# Editing a minibinder against a STAS domain

A surface that mixes oily and polar groups poses two problems for a binder. Hydrophobic side chains need a close-fitting cover, while any polar group that loses its water needs a new hydrogen-bond partner. The site considered here, on a STAS domain-containing protein from Actinomycetota, was such a surface: mostly helical, bordered by loops, and carrying aliphatic, aromatic and charged side chains.

Target sequence: MQEKQLNDLSIRRMMVNNVDMIVAGGECDICSVQLLKDEIAETINEGNKKLIVDVKKLNYLDNSGLAAILWARHKIEENDGRLVVVGLNGKFRRKLSSFGNLLSIVSSVREALGILSKSGLSYKQTSNF

Starting binder sequence: MSILELLKDLMVGVIKEKIKYKKKEKGIKEVSNEELIDIIVDVGSETFKAMKIELSDKELKEVVKEVIKKVDIKLSEKDIDKIIEKLKKKLQ

Here is the predicted structure of the unmutated complex.
């Protein structure tokens, strides 16, 4: 069991092709969002510069949850990293799409990995060439 | 919808949710003006830090006033000026 839970939100952390991934399931709202914020902060504080937040299993995502993801993107970018969101079911796809100018949002982990391989990897901070 | 309008809508939504939660948490019917100021400053500073758009002092005040109106709360001009002062300090 590698899952943490707060209210109706579950969070699993895992690694895919040397990229940290946070998988959120259930309901992310003002009462539960702190779990997501804490797990993202923990990955950033560990020095991870590539992060996938997979929200495909969420049934509910309010503005508190969206703000948390937006704030996380800013925070990881301050540390020269990148965050990619892997989409929701059709219920929230439109809301996420609205943020496409502020968040890298894709439909699959494979697409997210593709984006992160092109972004000047965390171990290649000095690849100005 | 512009990035600024999108961020304003996000701020409004988060502020409304925080006010509702504060009322429930404390068992109160109305949140004090000082707590409203704190909520707006906290949400605003986090949101504006995440923005890729720089705002002038005039633009910042206009955004805050619009957000307050959309949240449907009443704050005095003195309270709004306090919000702006606190936001500017956090955004330096």
């Amino acid at each position: 069991m590698q899952e943490k839970q707060l209210n109706d939100l579950s969070i699993r952390r895992m690694m895919v092709n040397n990229v940290d991934m946070i998988v959120a399931g259930g309901e992310c709202d003002i009462c539960s969002v702190q779990l997501l914020k804490d797990e993202i902060a923990e990955t950033i504080n560990e020095g991870n510069k590539k992060l996938i937040v997979d929200v495909k299993k969420l049934n509910y995502l309010d503005n508190s949850g969206l703000a948390a993801i937006l704030w996380a993107r800013h925070k990881i970018e301050e540390n020269d990293g990148r965050l990619v969101v892997v989409g929701l079911n059709g219920k929230f796809r439109r809301k996420l799409s609205s943020f496409g100018n502020l968040l890298s949002i894709v439909s699959s982990v494979r697409e997210a990995l593709g984006i992160l391989s092109k972004s000047g990897l965390s171990y290649k901070q000095t690849s100005n060439f | 919808m512009s990035i600024l309008e999108l961020l304003k809508d996000l701020m409004v939504g988060v502020i409304k949710e925080k006010i509702k939660y504060k009322k429930k948490e404390k068992g109160i019917k109305e949140v004090s003006n000082e707590e409203l100021i704190d909520i707006i400053v906290d949400v605003g500073s986090e949101t504006f830090k995440a923005m890729k758009i720089e705002l002038s002092d005039k633009e910042l005040k206009e955004v805050v006033k619009e957000v307050i109106k959309k949240v449907d709360i009443k704050l005095s001009e003195k309270d709004i000026d306090k919000i702006i002062e606190k936001l500017k300090k956090k955004l330096q």

No binding was measured; every structure and outcome below came from computational prediction.

The 92-residue binder met the target mainly through two helices. The first stretched from target Asn101 and Leu102, past Phe99 and Asn63, to the loop residues Ile30 and Cys31. The second lay against target Leu70, Trp71, Arg73 and His74. Each candidate was made from the working design, the best one up to that point, and compared with it. All edits refer to binder residues.

## Leu10→Ala

The predicted verdict on Leu10→Ala was that it destabilized binding. Leu10, in the binder's first helix, had rested against target Asn63, Ala67 and Phe99. With alanine there, the binder could not be placed on the target with confidence. A methyl group reaches much less far than leucine's branched chain, so the edit probably left a hydrophobic surface uncovered.

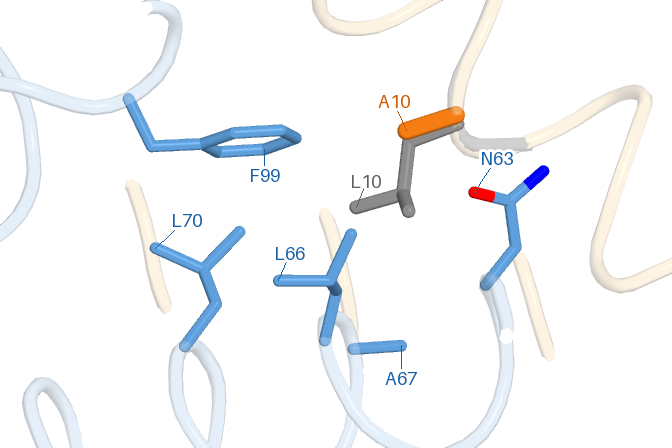
Leu10→Ala, laid onto the earlier design's pose, near target Asn63, Ala67 and Phe99, with the old side chain gray, the new one orange and target residues blue. Dashes in these pictures mark polar contacts in a single prediction; only those that persist from model to model count as bonds in the text.

## Leu10→Tyr + Lys49→Asn

Leu10→Tyr + Lys49→Asn brought a decline in predicted affinity, and again no reliable pose emerged. Lys49, in the binder's second helix, had touched target His74 and hydrogen-bonded to it through the binder backbone. Tyrosine may have been too bulky for leucine's space, or asparagine too short to lie along the histidine; the two effects could not be separated.

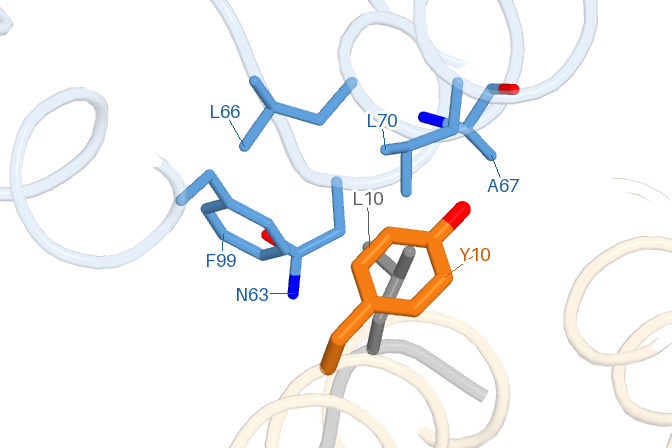
Leu10→Tyr with target Asn63, Leu66, Ala67, Leu70 and Phe99.

## Leu10→Glu

Leu10→Glu seemed to hurt modelled binding and left the binder's placement uncertain. Glutamate is roughly leucine's size, but burying its charge near target Ala67 and Phe99 would be costly. Together, the substitutions suggested that this position needed both the right size and a nonpolar surface. The starting sequence remained the working design.

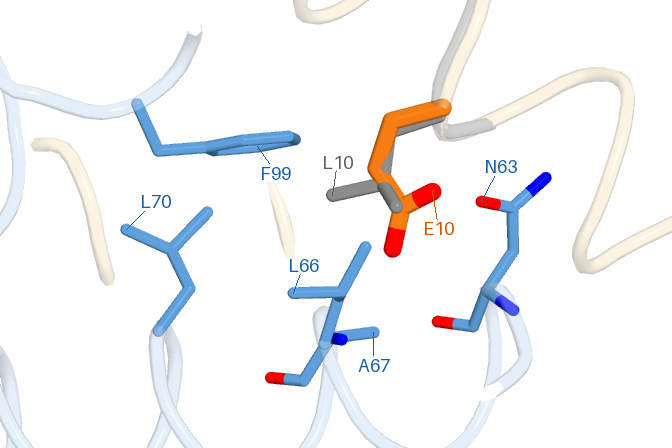
Leu10→Glu, laid onto the earlier design's pose, near target Asn63, Ala67 and Phe99.

## Leu6→Lys

Our calculations indicated that Leu6→Lys strongly favored complex formation. Leu6, in the first helix, had lain against target Ser98 and Phe99. Lysine kept the Phe99 contact and added a hydrogen bond to the Ser98 backbone. It probably suited this spot because its hydrocarbon stem can cover a ring while its amino tip reaches a carbonyl oxygen.

Elsewhere, binder Glu17 gained contact with target Asn63, including a hydrogen bond to its backbone, and binder Met51 met target Phe99. This candidate became the working design.

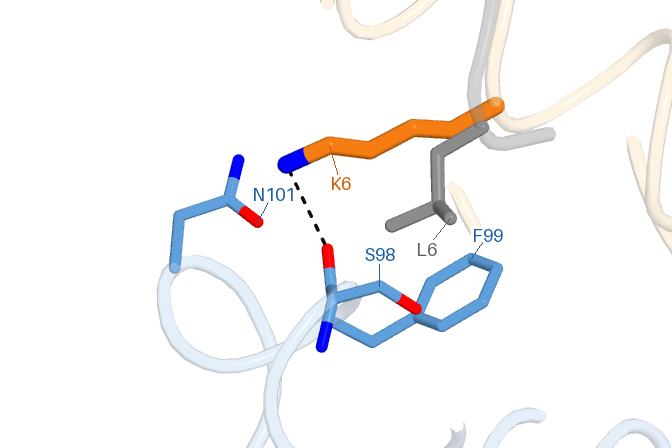
Leu6→Lys with target Ser98, Phe99 and Asn101.

## Ala50→Gly

Ala50→Gly was predicted to be strongly destabilizing for binding. Ala50, in the second helix, had touched target Leu70 and made a backbone hydrogen bond to target Arg73. Glycine kept the bond but had no methyl group to offer Leu70.

Binder Leu7 gained contact with target Leu102, while binder Glu17 lost its contacts with target Asp62 and Asn63. In this background, a small loss of packing or helix rigidity may have unsettled the wider interface.

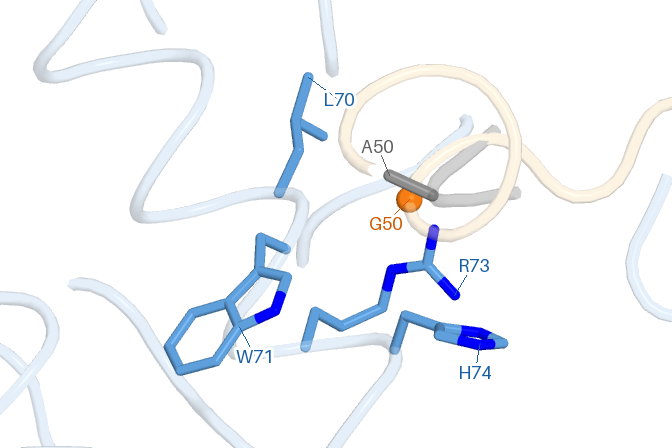
Ala50→Gly with target Leu70, Trp71, Arg73 and His74.

## Val71→Ala

With Val71→Ala, computed affinity improved over the working design. This position lay in the binder's third helix, and neither side chain had any steady contact with the target, so the interface did not explain the gain. Alanine favors helices more than valine does, which made an effect on the binder's own fold plausible. The edit was carried forward alongside Lys6.

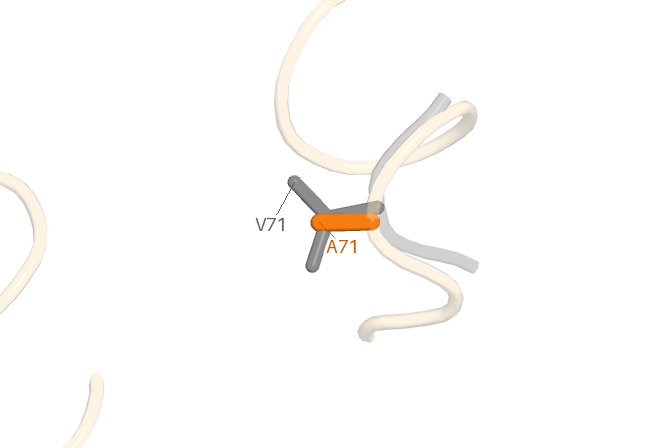
Val71→Ala, with no target residue close enough to be drawn.

## Glu17→Arg + Ala50→Leu

Glu17→Arg + Ala50→Leu appeared in the model to hurt binding badly. Glu17, in the first helix, had hydrogen-bonded to the backbones and side chains of target Asn63 and Ser64, despite sitting near the like charge of target Asp62. Arginine formed a salt bridge with Asp62 and touched target Ile30, but gave up those hydrogen bonds. Backbone NH groups need an acceptor, and arginine's side chain is a donor.

Leu50 spread across target Leu70, Trp71 and His74 but lost the backbone bond to Arg73. Binder Glu46 also lost a salt bridge with target Lys37, and binder Met51 left target Phe99 and Leu102. Either edit could have been responsible, and the pair was discarded.

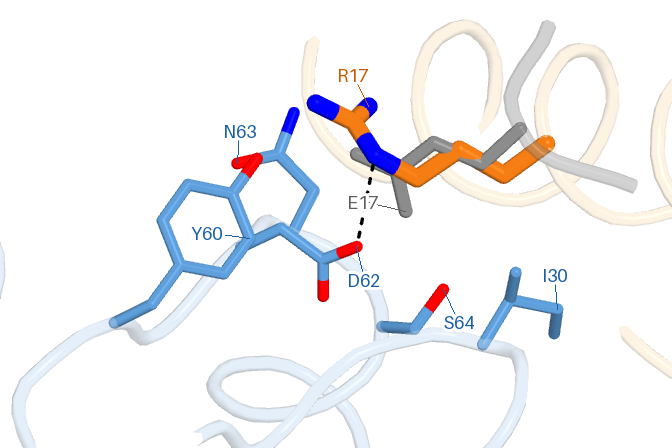
Glu17→Arg with target Ile30, Asp62, Asn63 and Ser64.

## Ala50→Gly with Ala71 present

On the design that now carried Ala71, our calculations indicated that Ala50→Gly strongly disfavored complex formation. Alanine had supplied the contact with target Leu70 and the backbone bond to target Arg73; the glycine version had no dependable pose to inspect. Lost packing and a more flexible helix remained possible causes, and alanine stayed.

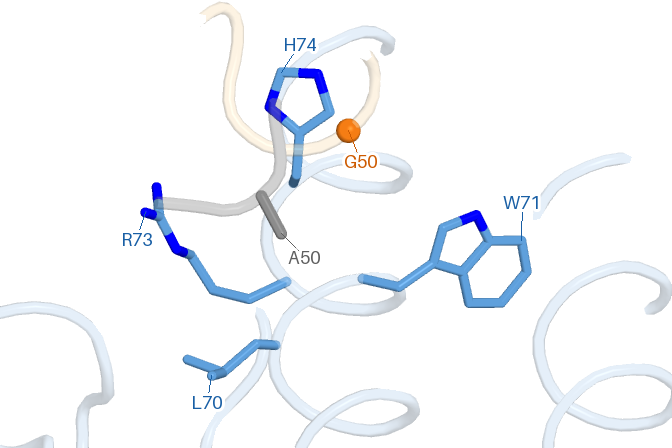
Ala50→Gly with target Leu70, Trp71, Arg73 and His74.

## Lys18→Arg + Phe48→Ile

Lys18→Arg + Phe48→Ile was judged stabilizing in the predictions. At position 18 in the first helix, arginine kept lysine's contact with target Ile30, although it came near the like charge of target Lys37. Position 48, in the second helix, had no lasting target contact with either side chain, and binder Ile3 lost its contact with target Leu102.

These changes offered no clear reason for the gain, and neither edit could be credited alone. Both joined the working design.

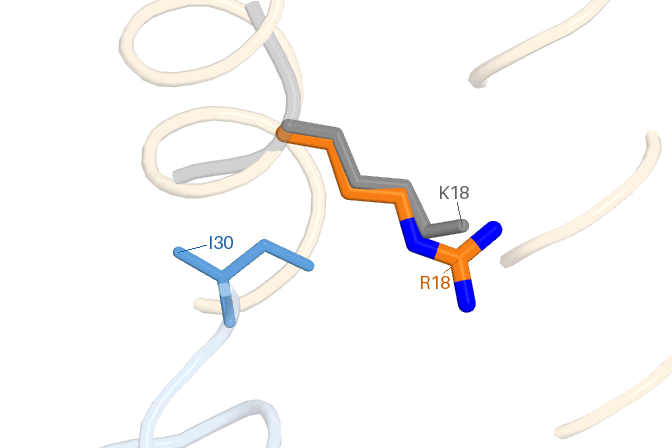
Lys18→Arg with target Ile30.

## Glu17→Asp

Predicted affinity declined steeply with Glu17→Asp. Aspartate still touched target Ile30 and hydrogen-bonded to the Ser64 side chain, but it lost the bonds to target Asn63 and the Ser64 backbone. It also remained near the negative charge of target Asp62.

Since the edit removed only a methylene group, the likely problem was reach: the shorter residue kept the repulsion while giving up much of the hydrogen bonding that had offset it.

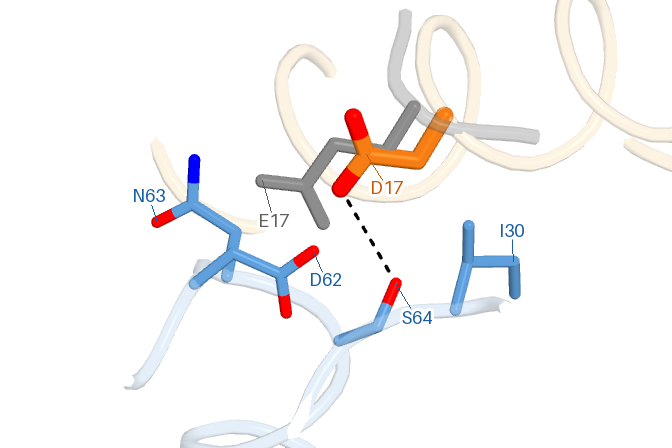
Glu17→Asp with target Ile30, Asp62, Asn63 and Ser64.

## Gly13→Ser + Met51→Leu

Gly13→Ser + Met51→Leu seemed to do substantial harm to computed binding. Gly13, in the first helix, had only grazed target Asn63, whereas serine pressed against it and formed a hydrogen bond. In the second helix, Met51 had covered target Phe99 and Leu102; leucine kept Phe99 but exchanged Leu102 for Leu70.

Binder Ile3 gained contact with target Phe99. However, binder Leu10 lost target Leu66, and binder Glu17 lost its contact with target Asp62 and its bond to the Asn63 backbone. Crowding by serine or the altered shape at position 51 could have shifted the binder.

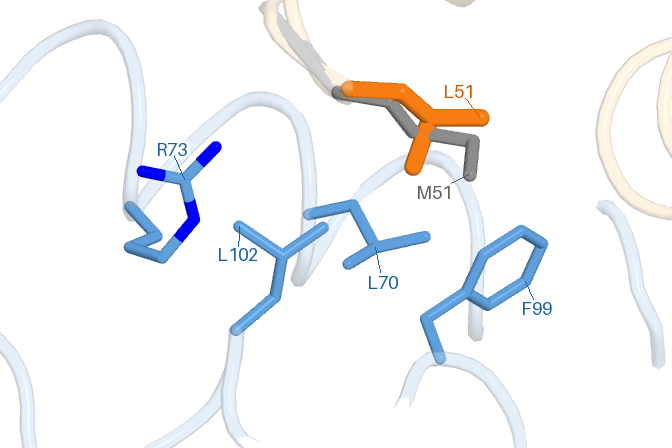
Met51→Leu with target Leu70, Arg73, Phe99 and Leu102.

## Ala50→Gly with Arg18 and Ile48 present

In this background, our calculations indicated that Ala50→Gly was roughly neutral toward complex formation. Glycine again lost target Leu70 and kept the backbone bond to Arg73. This time binder Val14 gained contact with target Ser64, and binder Lys52 with target Arg73, perhaps compensating.

The value of alanine's methyl group therefore appeared to depend on the rest of the binder. With no gain from removing it, the working design kept Ala50.

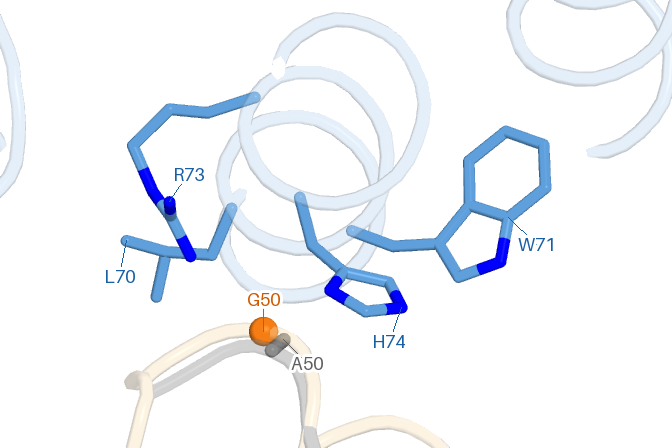
Ala50→Gly with target Leu70, Trp71, Arg73 and His74.

## Glu46→Asp

The modelled verdict on Glu46→Asp was that it destabilized binding. From the second helix, Glu46 had formed a salt bridge with target Lys37, whereas aspartate held no steady target contact. Binder Arg18 also moved away from Lys37, but relief from that like charge evidently did not suffice. The shorter acid probably could not span the gap.

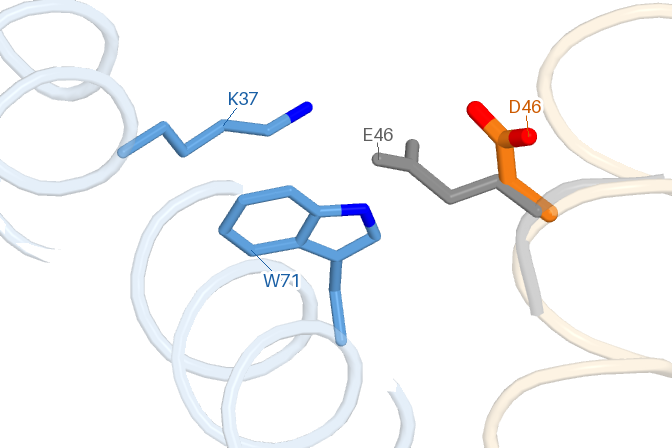
Glu46→Asp with target Lys37 and Trp71.

## Glu17→Asp + Glu46→Met

Glu17→Asp + Glu46→Met lowered expected affinity relative to the working design. As before, Asp17 lost the bonds to target Asn63 and the Ser64 backbone. Met46 gave up the salt bridge with target Lys37 and instead lay against target Ala67 and Trp71.

The decline was smaller than for Glu17→Asp alone, hinting that a long hydrophobic side chain at position 46 recovered some ground. Methionine was not tested there by itself, and neither edit was kept.

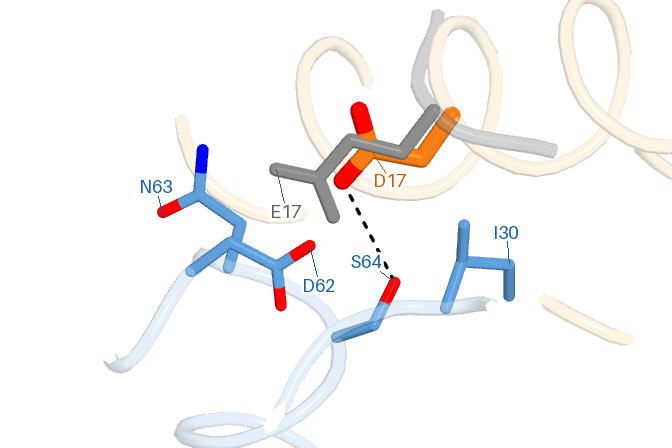
Glu17→Asp with target Ile30, Asp62, Asn63 and Ser64.

## Lys52→Met

Lys52→Met seemed to matter little for predicted binding. Both side chains, in the loop after the second helix, only brushed target Arg73, His74 and Glu77. Binder Lys49 lost its close contact with His74 at no evident cost. Position 52 was probably too peripheral for its charge to count for much, and lysine was retained.

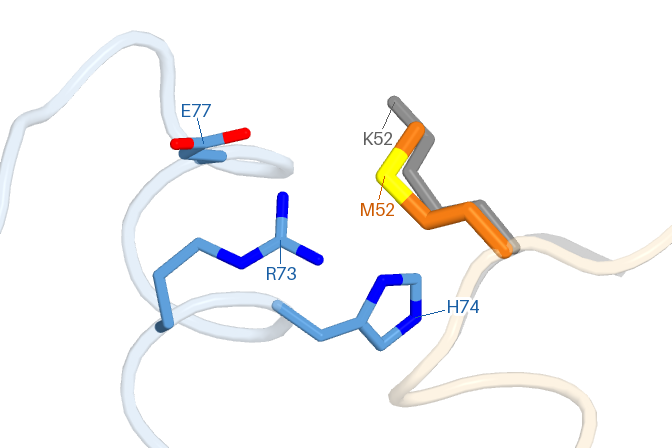
Lys52→Met with target Arg73, His74 and Glu77.

## Val14→Gln

Our calculations indicated that Val14→Gln strongly disfavored complex formation. Val14, in the first helix, had sat against target Asn63. Glutamine kept that contact and reached target Ala67, while binder Lys49 lost close contact with target His74 and binder Arg18 drew away from target Lys37.

The new amide made no hydrogen bond to the target, so it may have been buried without a partner where compact valine had fitted easily.

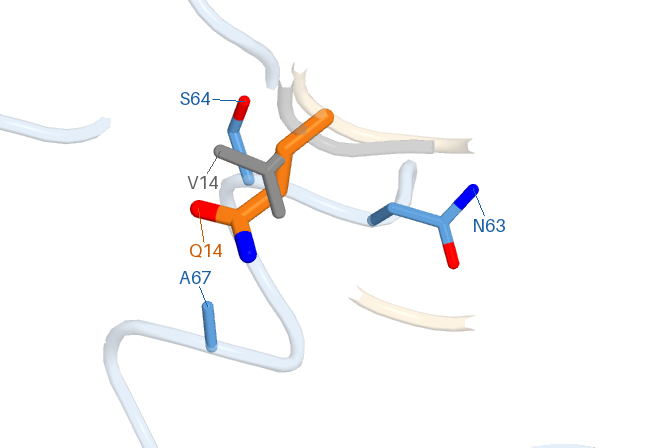
Val14→Gln with target Asn63, Ser64 and Ala67.

## Ile3→Tyr + Arg18→Ile

Ile3→Tyr + Arg18→Ile was predicted to destabilize binding severely. Near the start of the first helix, Ile3 had been only in marginal contact with target Leu102; tyrosine lay against target Asn101 and hydrogen-bonded to it. Ile18 kept the contact with target Ile30 and removed the like charge near target Lys37.

Both changes looked reasonable locally, yet binder Glu17 lost its contact and hydrogen bonds with target Asn63. That loss may have outweighed them, though which edit caused it was unresolved.

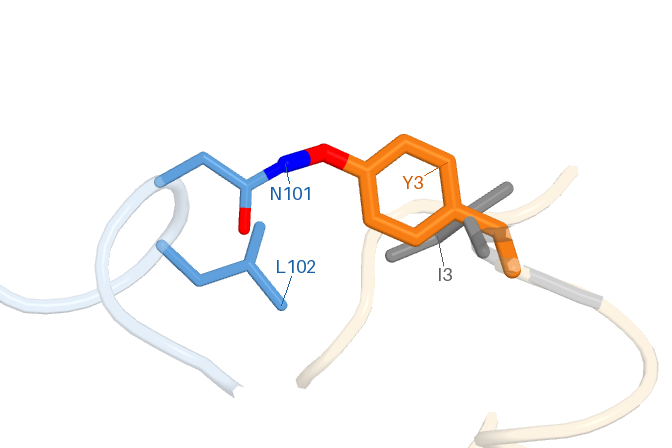
Ile3→Tyr with target Asn101 and Leu102.

## Lys6→Asp + Glu46→Asp

Computed affinity fell far below the working design's with Lys6→Asp + Glu46→Asp, and no trustworthy pose was found. Lys6 had bonded to the target's Ser98 backbone and covered Phe99, while Glu46 had paired with target Lys37.

Glu46→Asp alone had caused a smaller decline, so Asp6 probably added harm. Aspartate cannot normally donate a hydrogen bond to a carbonyl, and it has little hydrocarbon to lay against a ring.

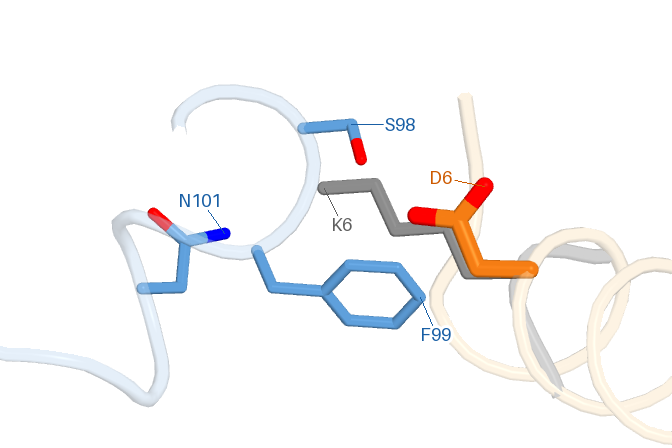
Lys6→Asp, laid onto the earlier design's pose, near target Ser98, Phe99 and Asn101.

## The final design

The best design overall carried Leu6→Lys + Lys18→Arg + Phe48→Ile + Val71→Ala. Its interface was modelled with confidence, and it was predicted to bind far better than the starting design.

Final binder sequence: MSILEKLKDLMVGVIKERIKYKKKEKGIKEVSNEELIDIIVDVGSETIKAMKIELSDKELKEVVKEVIKKADIKLSEKDIDKIIEKLKKKLQ

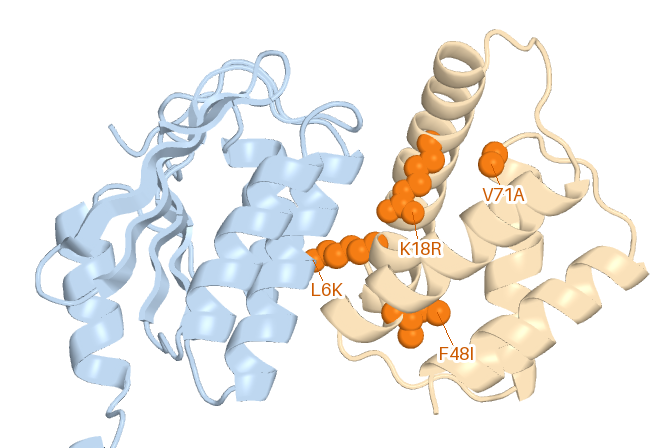
The whole final complex, with the target pale blue, the binder pale orange and the side chains that differ from the start as orange spheres.

## What this target wants from a binder

Along the binder's first helix, the predictions favored lysine at position 6, covering target Phe99 and bonding to the Ser98 backbone. They favored leucine at 10 against target Asn63, Leu66 and Ala67, and compact valine at 14. Position 17 did best with glutamate, long enough to accept hydrogen bonds from target Asn63 and Ser64. Binder Arg18 and Tyr21 covered target Ile30, with Tyr21 also reaching Cys31, although neither was tested alone.

Along the second helix, the predictions favored glutamate over aspartate at 46, within reach of target Lys37. Alanine at 50 was the dependable choice against target Leu70, since glycine was tolerated in only one background. Binder Lys49 at target His74 and binder Met51 at target Phe99 and Leu102 completed the modelled interface.

The predictions argued against shortening either glutamate, shrinking or charging position 10, and placing glutamine at 14 or, probably, aspartate at 6. They also gave little reward for a new salt bridge or hydrogen bond that came at the expense of binder Glu17's bonds to target Asn63 and Ser64.